The starting design is an antibody Fv that sits across several strands and the adjoining loops of its target, the 50S ribosomal protein L35Ae from an unclassified Candidatus Bathyarchaeota archaeon. The target sequence may represent a single domain.

Target: MEAVFIGYRRGPKTQNPREVLIRVRGNPGALIGRKVYWVDPKGRRSVGVIVAKHGCGDVWRARFKRPPPPQLIGSMLQIA

Starting design: VH: QVQLVQSGAEVKKPGSSVKVSCKVSGGSFSYYFINWVRQAPGQGLEWMGRIIPIEGHTNYAQKFQGRVTITADESTSTAYMELSSLRSEDTAVYYCAREVFQFILDIWGQGTMVTVSS VL: DIQMTQSPSSLSASVGDRVTITCQASQDIRYYLNWYQHKPGKAPNLLISDASTLETGVPSRFSGSGSGTHFTFTISSLQPEDIATYYCQHGYSSLSTTFGQGTKLEIK

This is the structural model for those sequences.
Amino acid sequence: MEAVFIGYRRGPKTQNPREVLIRVRGNPGALIGRKVYWVDPKGRRSVGVIVAKHGCGDVWRARFKRPPPPQLIGSMLQIA
Amino acid sequence: QVQLVQSGAEVKKPGSSVKVSCKVSGGSFSYYFINWVRQAPGQGLEWMGRIIPIEGHTNYAQKFQGRVTITADESTSTAYMELSSLRSEDTAVYYCAREVFQFILDIWGQGTMVTVSS
Amino acid sequence: DIQMTQSPSSLSASVGDRVTITCQASQDIRYYLNWYQHKPGKAPNLLISDASTLETGVPSRFSGSGSGTHFTFTISSLQPEDIATYYCQHGYSSLSTTFGQGTKLEIK
Repeated sequence: MEAVFIGYRRGPKTQNPREVLIRVRGNPGALIGRKVYWVDPKGRRSVGVIVAKHGCGDVWRARFKRPPPPQLIGSMLQIA
Repeated sequence: QVQLVQSGAEVKKPGSSVKVSCKVSGGSFSYYFINWVRQAPGQGLEWMGRIIPIEGHTNYAQKFQGRVTITADESTSTAYMELSSLRSEDTAVYYCAREVFQFILDIWGQGTMVTVSS
Repeated sequence: DIQMTQSPSSLSASVGDRVTITCQASQDIRYYLNWYQHKPGKAPNLLISDASTLETGVPSRFSGSGSGTHFTFTISSLQPEDIATYYCQHGYSSLSTTFGQGTKLEIK
């Protein structure tokens, strides 16, 4: 399952780059707790977790220790 | 239902610039990439670039890099495409389109005719 | 950039015919290939995403298949309203997309 990385969370933690916004194709009902990851140029995986739905559409929030960098906005992430 | 409504037709002289607007109504604006695609007379579809409004992040086709600027205004739910240093070959219909996933363009604006003539 | 080459550039067929259009990518794009219908005076219309997924509301006579570098778009029984130009387009890159040159479909 794939998602598009569309940006970083804004709000009370406006400068917290560890939460990102993703759009998941389809509308699966139970994504909270699922793993999402990206791979850096050295082949290392960075794993995050989907923590909440963001609004009423197909946007979700995912938390990472090491989130994807801004140049990866618009790229796909893998959901495990 | 989501609609993309574009600004009206324009006639421009070579060397000038044009700025086309694309207003999104009936749905979310900030969380979707908005793409710009043109079609010159007798030609195919040509992708120009895109923006994700919540971040202001853009990607441009190499052919238009340096001449195209895509912007978004979240307060009016409107994206803009500005093309500078216009030439006669820039005469085309310009479309905006919503992207739901990596370059899947599901909803399109009605098109804006831009004519570049001396 | 990834180049998309469609074949044929134009064709004529009769109502009820099976129509096939092909699209070849200059590199492996997996299944990230979309098909659009474009009628004069109208906006383009997404028909098929990810090589074979029929979009909501699109008639079942339209289908797509393929992966890698070679893709096929089929209309199983051509109807008069299917007169249009058809475009393939890749979604493989996270930075850019390109369209094929288009295939103009006419009815005899």

All structures and effects described here are expected from a computational model and may not reflect real binding. Numbering runs sequentially along each chain. Binder residues are marked VH or VL, and all others belong to the target.

CDR-H1 and CDR-H2 cover the strand surface around Ile6 and Leu21 and reach the loops bearing Arg10 and Ile73. CDR-H3 lies over Val4, Arg25 and Met76. VL tyrosines hydrogen-bond to Glu2, while VL Asp50 and VL Glu55 form salt bridges with Arg25. Each trial is compared with its parent, the best design so far.

## Trial 1: VH E55V

After VH E55V, the binder is predicted to show a large loss in affinity relative to the parent. In CDR-H2, VH Glu55 rests against Gly7 and Ile73 and hydrogen-bonds to the backbone of Tyr8. Valine is shorter and has no polar group to make that bond. The variant cannot be placed on the target with confidence, so its contacts are unknown, but the glutamate plausibly serves as an anchor.

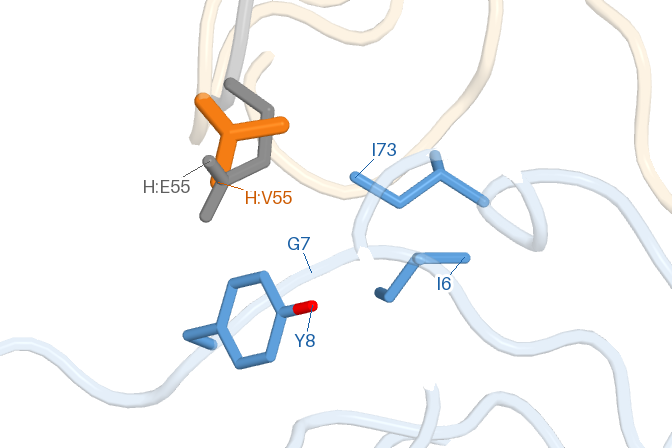
VH E55V near Ile6, Gly7, Tyr8 and Ile73, with the old side chain in gray, the new one in orange and target residues in blue. The close-ups each come from a single predicted structure, whose polar contacts are dashed; only those that persist from model to model count as bonds in the text.

## Trial 2: VH Q102Y+I104W

For VH Q102Y+I104W, the affinity forecast is a decline from the parent. Both edits enlarge CDR-H3 side chains. VH Tyr102 keeps the glutamine's contact with Met76, reaches Glu2 and hydrogen-bonds to the Ala3 backbone. VH Trp104 lies against Arg25, which the isoleucine only grazes. Elsewhere, VH Tyr31 loses Leu21. The added bulk may shift the fit, although neither edit can be blamed individually.

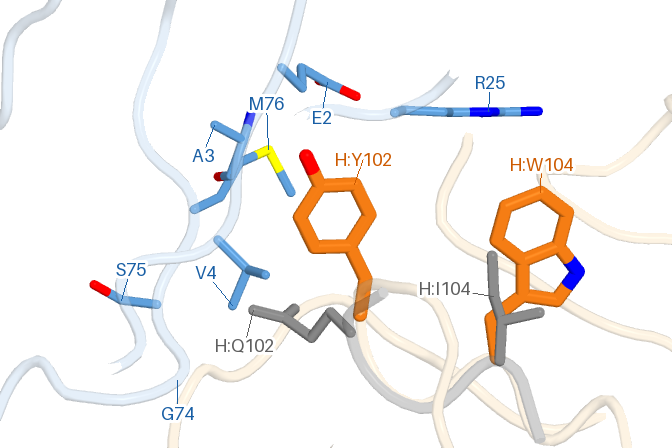
VH Q102Y+I104W beside Glu2, Ala3, Arg25 and Met76.

## Trial 3: VH Y31P

With VH Y31P installed, the design is expected to prove an equivalent binder, and the parent stays. In CDR-H1, VH Tyr31 spreads over Ile6, Leu21, His54 and Val59 and hydrogen-bonds to His54. Proline keeps only Val59 and adds Arg23. VH Ile54 picks up Leu21, while VL Tyr31 and VL Tyr32 lose their hydrogen bonds to Glu2. The contacts do not explain the parity; proline may compensate by stiffening the loop.

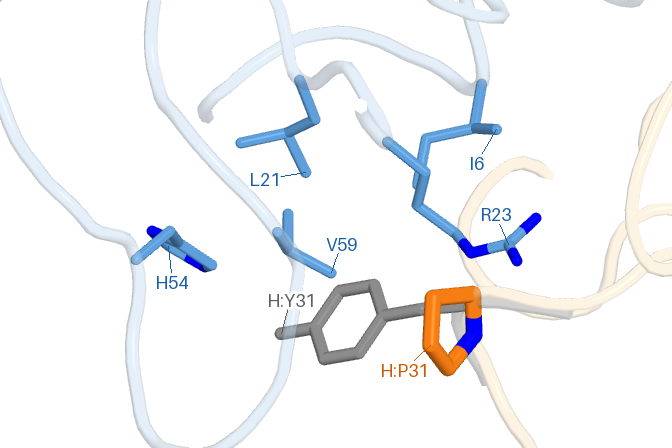
VH Y31P among Ile6, Leu21, Arg23, His54 and Val59.

## Trial 4: VH Y32D+I54G

VH Y32D+I54G counts as a loser for predicted binding. In CDR-H1, VH Asp32 replaces the tyrosine's packing against Arg23 with a salt bridge. In CDR-H2, VH Gly54 gives up the isoleucine's contact with Arg10 and finds no lasting substitute. The backbone hydrogen bond from VH Val100 to Arg23 also disappears. The new charge pair apparently cannot cover these losses, though the edits' separate effects are unknown.

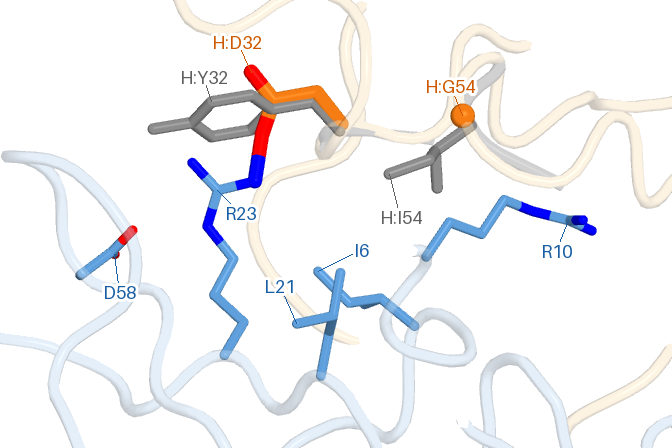
VH Y32D+I54G with Ile6, Arg10, Leu21 and Arg23.

## Trial 5: VH I54M + VL Y31N

In a word, the prediction for VH I54M + VL Y31N is neutral, so neither edit is kept. The longer, flexible VH Met54 leaves Arg10 and settles against Ile6, Gly7 and Leu21. In CDR-L1, VL Asn31 loses the tyrosine's hydrogen bond to Glu2 and makes no regular contact. A gain in packing may offset the lost bond, or both changes may matter little.

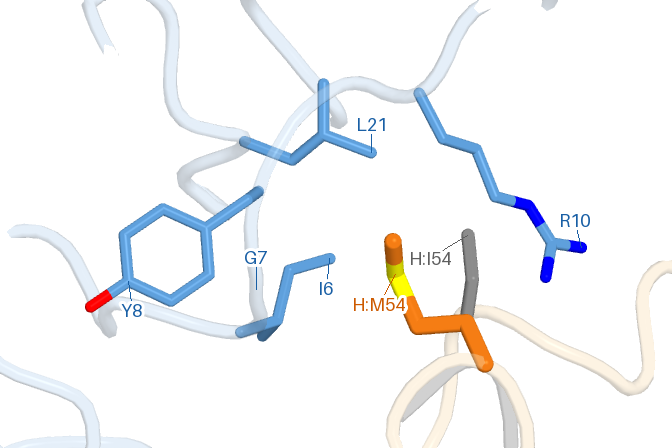
VH I54M near Ile6, Gly7, Arg10 and Leu21.

## Trial 6: VH Y31S

After VH Y31S, the model expects a loss in affinity. Serine gives up the ring's contacts with Ile6, Leu21, His54 and Val59, leaving a backbone hydrogen bond to Arg23. VH Ile54 again picks up Leu21. Small size alone is an unlikely explanation, since proline is tolerated, but serine offers neither proline's rigidity nor its contact with Val59.

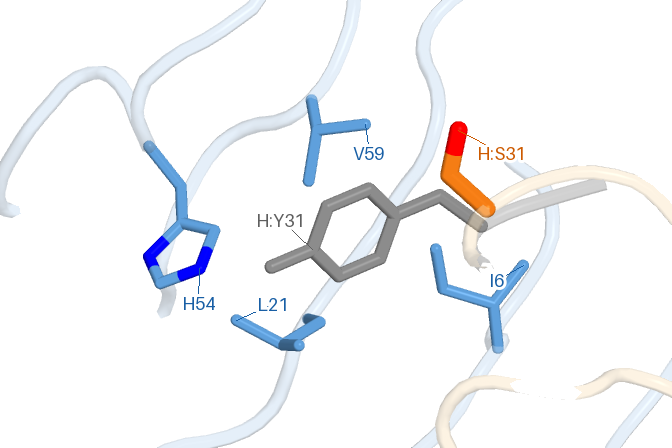
VH Y31S facing Ile6, Leu21, His54 and Val59.

## Trial 7: VL Y32W

The computed affinity for VL Y32W marks a decline from the parent. VL Tyr32, in CDR-L1, touches both Glu2 and Met76 and hydrogen-bonds to Glu2. Tryptophan retains only Met76. The likely lesson is that aromatic surface is not enough here, and that the tyrosine hydroxyl is well placed to meet the carboxylate.

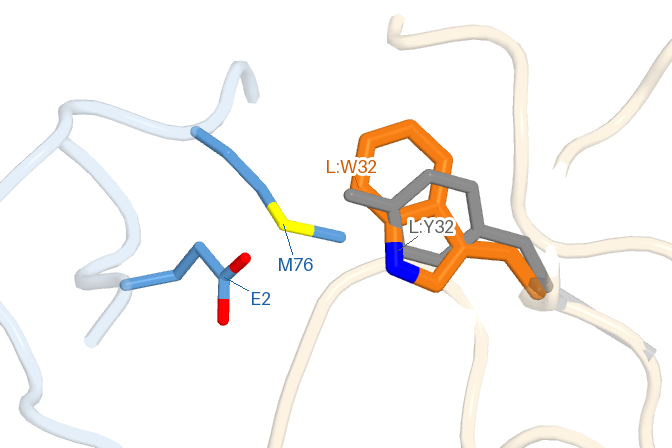
VL Y32W beside Glu2 and Met76.

## Trial 8: VH I54T

With VH I54T installed, the design is predicted to be an inferior binder. Threonine keeps isoleucine's branched shape but is shorter and more polar. It loses Arg10 and merely brushes Ile6. Together with the glycine and methionine variants, this suggests that VH position 54 needs enough length to reach the target.

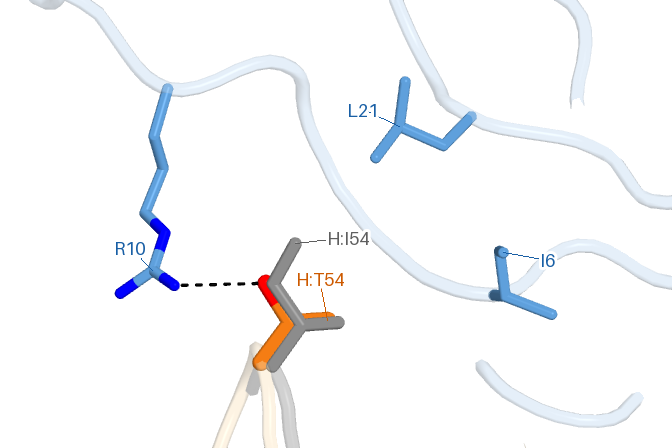
VH I54T near Ile6, Arg10 and Leu21.

## Trial 9: VH I54Y

VH I54Y counts as a winner for predicted binding and becomes the parent. Where isoleucine meets only Arg10, tyrosine also lies against Ile6, Gly7, Tyr8 and Leu21. Its side chain hydrogen-bonds to the backbone of Tyr8 and Arg10, and its own backbone bonds to Arg10. The ring appears to supply nonpolar coverage like methionine's while carrying a hydroxyl to the target's main chain. The gain comes even though VL Tyr31 loses its hydrogen bond to Glu2.

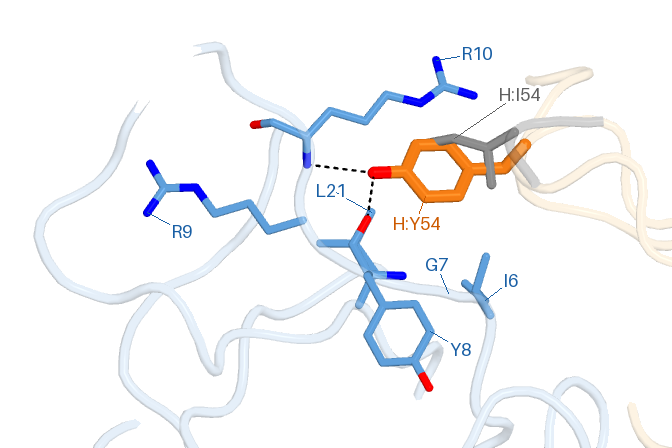
VH I54Y with Ile6, Gly7, Tyr8, Arg10 and Leu21.

## Trial 10: VH I52L

Summed up in a word, the prediction for VH I52L is worse. Both isomers contact Ile6 from CDR-H2, and VH Tyr31 even gains a backbone hydrogen bond to Arg23, so the contacts do not account for the decline. Isoleucine branches closer to the backbone, which may better support the loop carrying VH Tyr54 and VH Glu55.

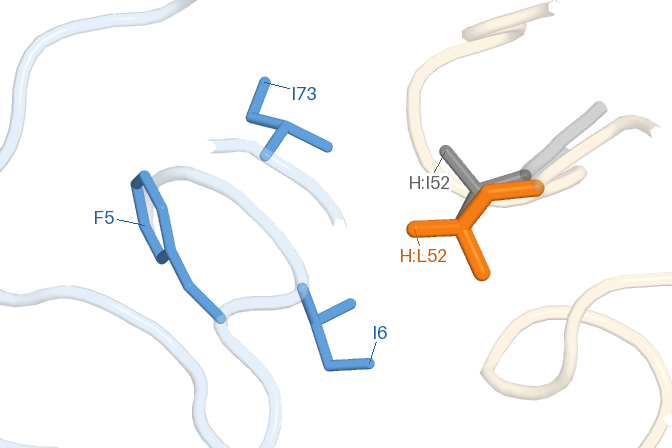
VH I52L near Phe5, Ile6 and Ile73.

## Trial 11: VH P53E

After VH P53E, the binder is expected to show a large loss in affinity. VH Pro53 has no persistent target contact, and glutamate only skims Arg10. The framework residue VH Glu74 loses its salt bridge to that arginine. New hydrogen bonds, from the VH Tyr31 backbone to Arg23 and from VL Tyr31 to Glu2, do not rescue the design. Proline probably holds CDR-H2 in shape, which would make it important without touching the target.

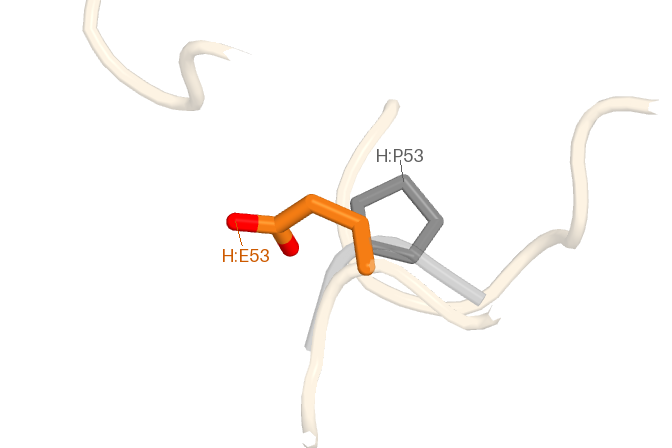
VH P53E, with no target residue close enough to be drawn.

## Trial 12: VH Y31I

For VH Y31I, the affinity forecast is a steep decline from the parent. Isoleucine keeps Ile6 and bonds to Arg23 through its backbone, but loses Leu21, Val59 and the hydrogen bond to His54. Hydrogen bonds appear elsewhere, from the VH Glu99 backbone to Arg23, VH Gln102 to the Met76 backbone and VL Tyr31 to Glu2. Hydrophobicity alone seems insufficient here. Tyrosine and proline both reach Val59, whereas serine and isoleucine do not, although isoleucine is tested on a different parent.

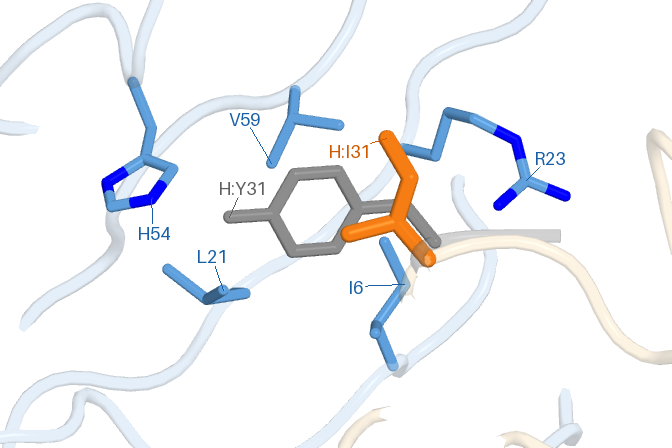
VH Y31I among Ile6, Leu21, Arg23, His54 and Val59.

## Trial 13: VH I104D

With VH I104D installed, the design is modelled as an inferior binder. Aspartate turns the isoleucine's faint contact with Arg25 into a salt bridge, so the contacts alone do not explain the result. VL Asp50 already pairs with that arginine, and another carboxylate may not repay the cost of shedding its water. The tryptophan variant also fares worse, albeit with a second edit, so isoleucine may simply suit CDR-H3 better.

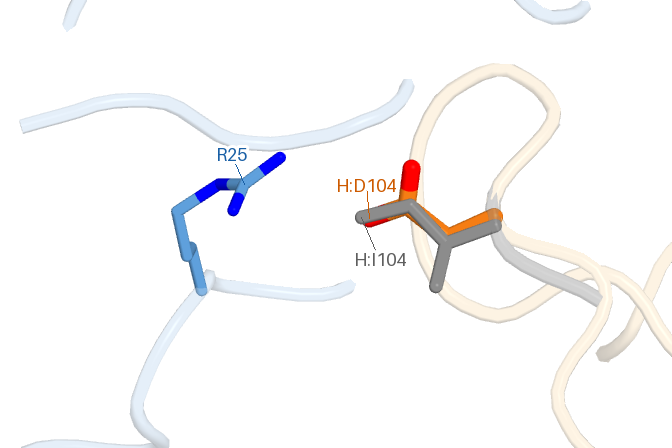
VH I104D beside Arg25.

## Trial 14: VH Q102I

VH Q102I counts as a winner for predicted binding and is carried forward. Glutamine contacts only Met76, whereas isoleucine nestles against Val4, Ser75 and Met76. VL Tyr31 regains its hydrogen bond to Glu2, and VL Tyr32 regains contact with Met76. A compact aliphatic side chain seems to suit this largely nonpolar strand surface. The bulkier tyrosine, tried only in combination, does not engage Val4.

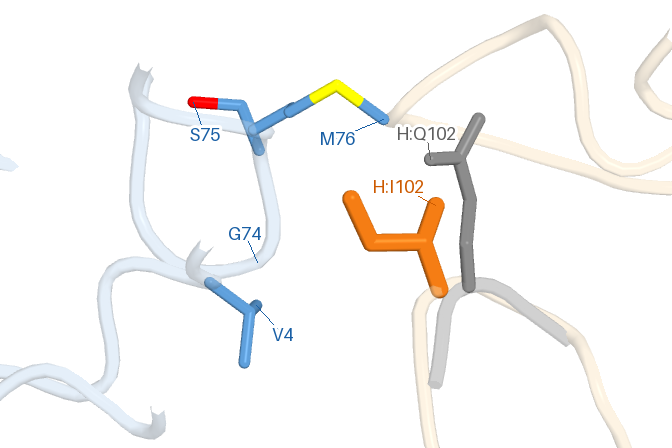
VH Q102I with Val4, Gly74, Ser75 and Met76.

## Trial 15: VL Y31K+S94H

In a word, the prediction for VL Y31K+S94H is better, and both edits are kept. VL Lys31 gives up the tyrosine's hydrogen bond and stays only marginally in contact with Glu2, despite their opposite charges. In CDR-L3, VL Ser94 touches only Ser75, whereas histidine extends to Leu72 and Gly74 and hydrogen-bonds to the backbone of Gln71 in a short helix. The contacts point toward histidine, but neither edit is tested alone, so the gain belongs to the pair.

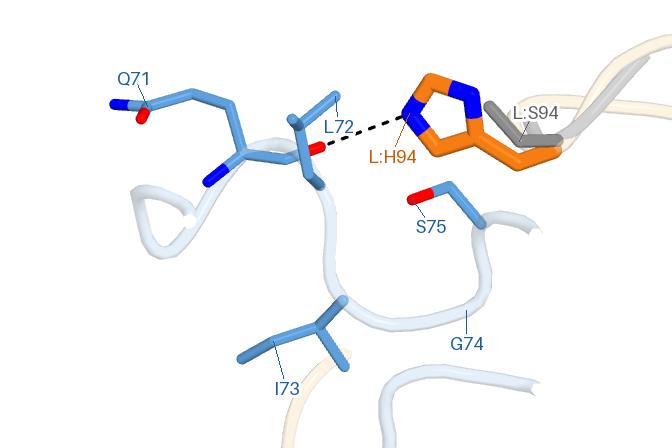
VL S94H near Gln71, Leu72, Gly74 and Ser75.

## The final design

The best design carries VH I54Y+Q102I and VL Y31K+S94H. Its predicted binding is far better than that of the starting design, and its interface is modelled with confidence.

Final design: VH: QVQLVQSGAEVKKPGSSVKVSCKVSGGSFSYYFINWVRQAPGQGLEWMGRIIPYEGHTNYAQKFQGRVTITADESTSTAYMELSSLRSEDTAVYYCAREVFIFILDIWGQGTMVTVSS VL: DIQMTQSPSSLSASVGDRVTITCQASQDIRKYLNWYQHKPGKAPNLLISDASTLETGVPSRFSGSGSGTHFTFTISSLQPEDIATYYCQHGYSHLSTTFGQGTKLEIK

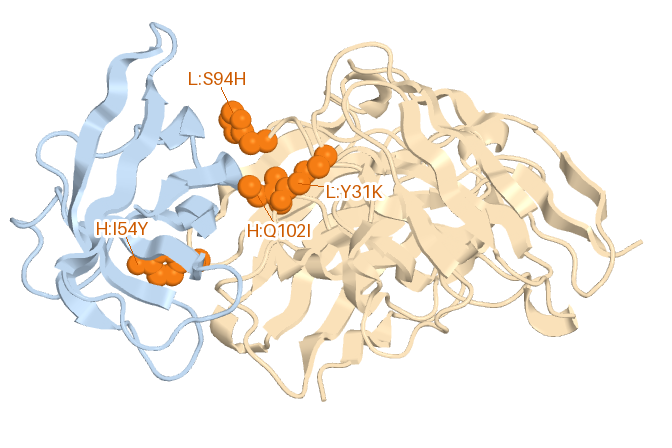
The whole final complex, with the target in pale blue, the binder in pale orange and side chains that differ from the start as orange spheres.

## What this target wants

The predictions favor side chains that cover nonpolar surface while hydrogen-bonding to the target's backbone. From Ile6 to Arg10, this means an aromatic hydroxyl at VH Tyr54 and a long polar side chain at VH Glu55, supported by VH Ile52, VH Pro53 and the salt bridge from VH Glu74. VH position 31 favors tyrosine toward His54 and Val59, with proline tolerated on the starting design.

Val4 and Met76 favor a compact hydrophobe at VH Ile102, beside VH Phe101. Glu2 favors the hydroxyl of VL Tyr32, while VL position 31 appears more permissive. VL His94, kept together with VL Lys31, extends the interface to Gln71. VL Asp50 pairs with Arg25, though it also lies near the like charge of Glu2.

The predictions disfavor short side chains at VH position 54, valine at VH 55, serine or isoleucine at VH 31, and even the conservative swaps VH I52L and VL Y32W. They also discourage adding acids merely because an arginine is near, since every design that does so, at VH position 32, 53 or 104, is expected to bind less well.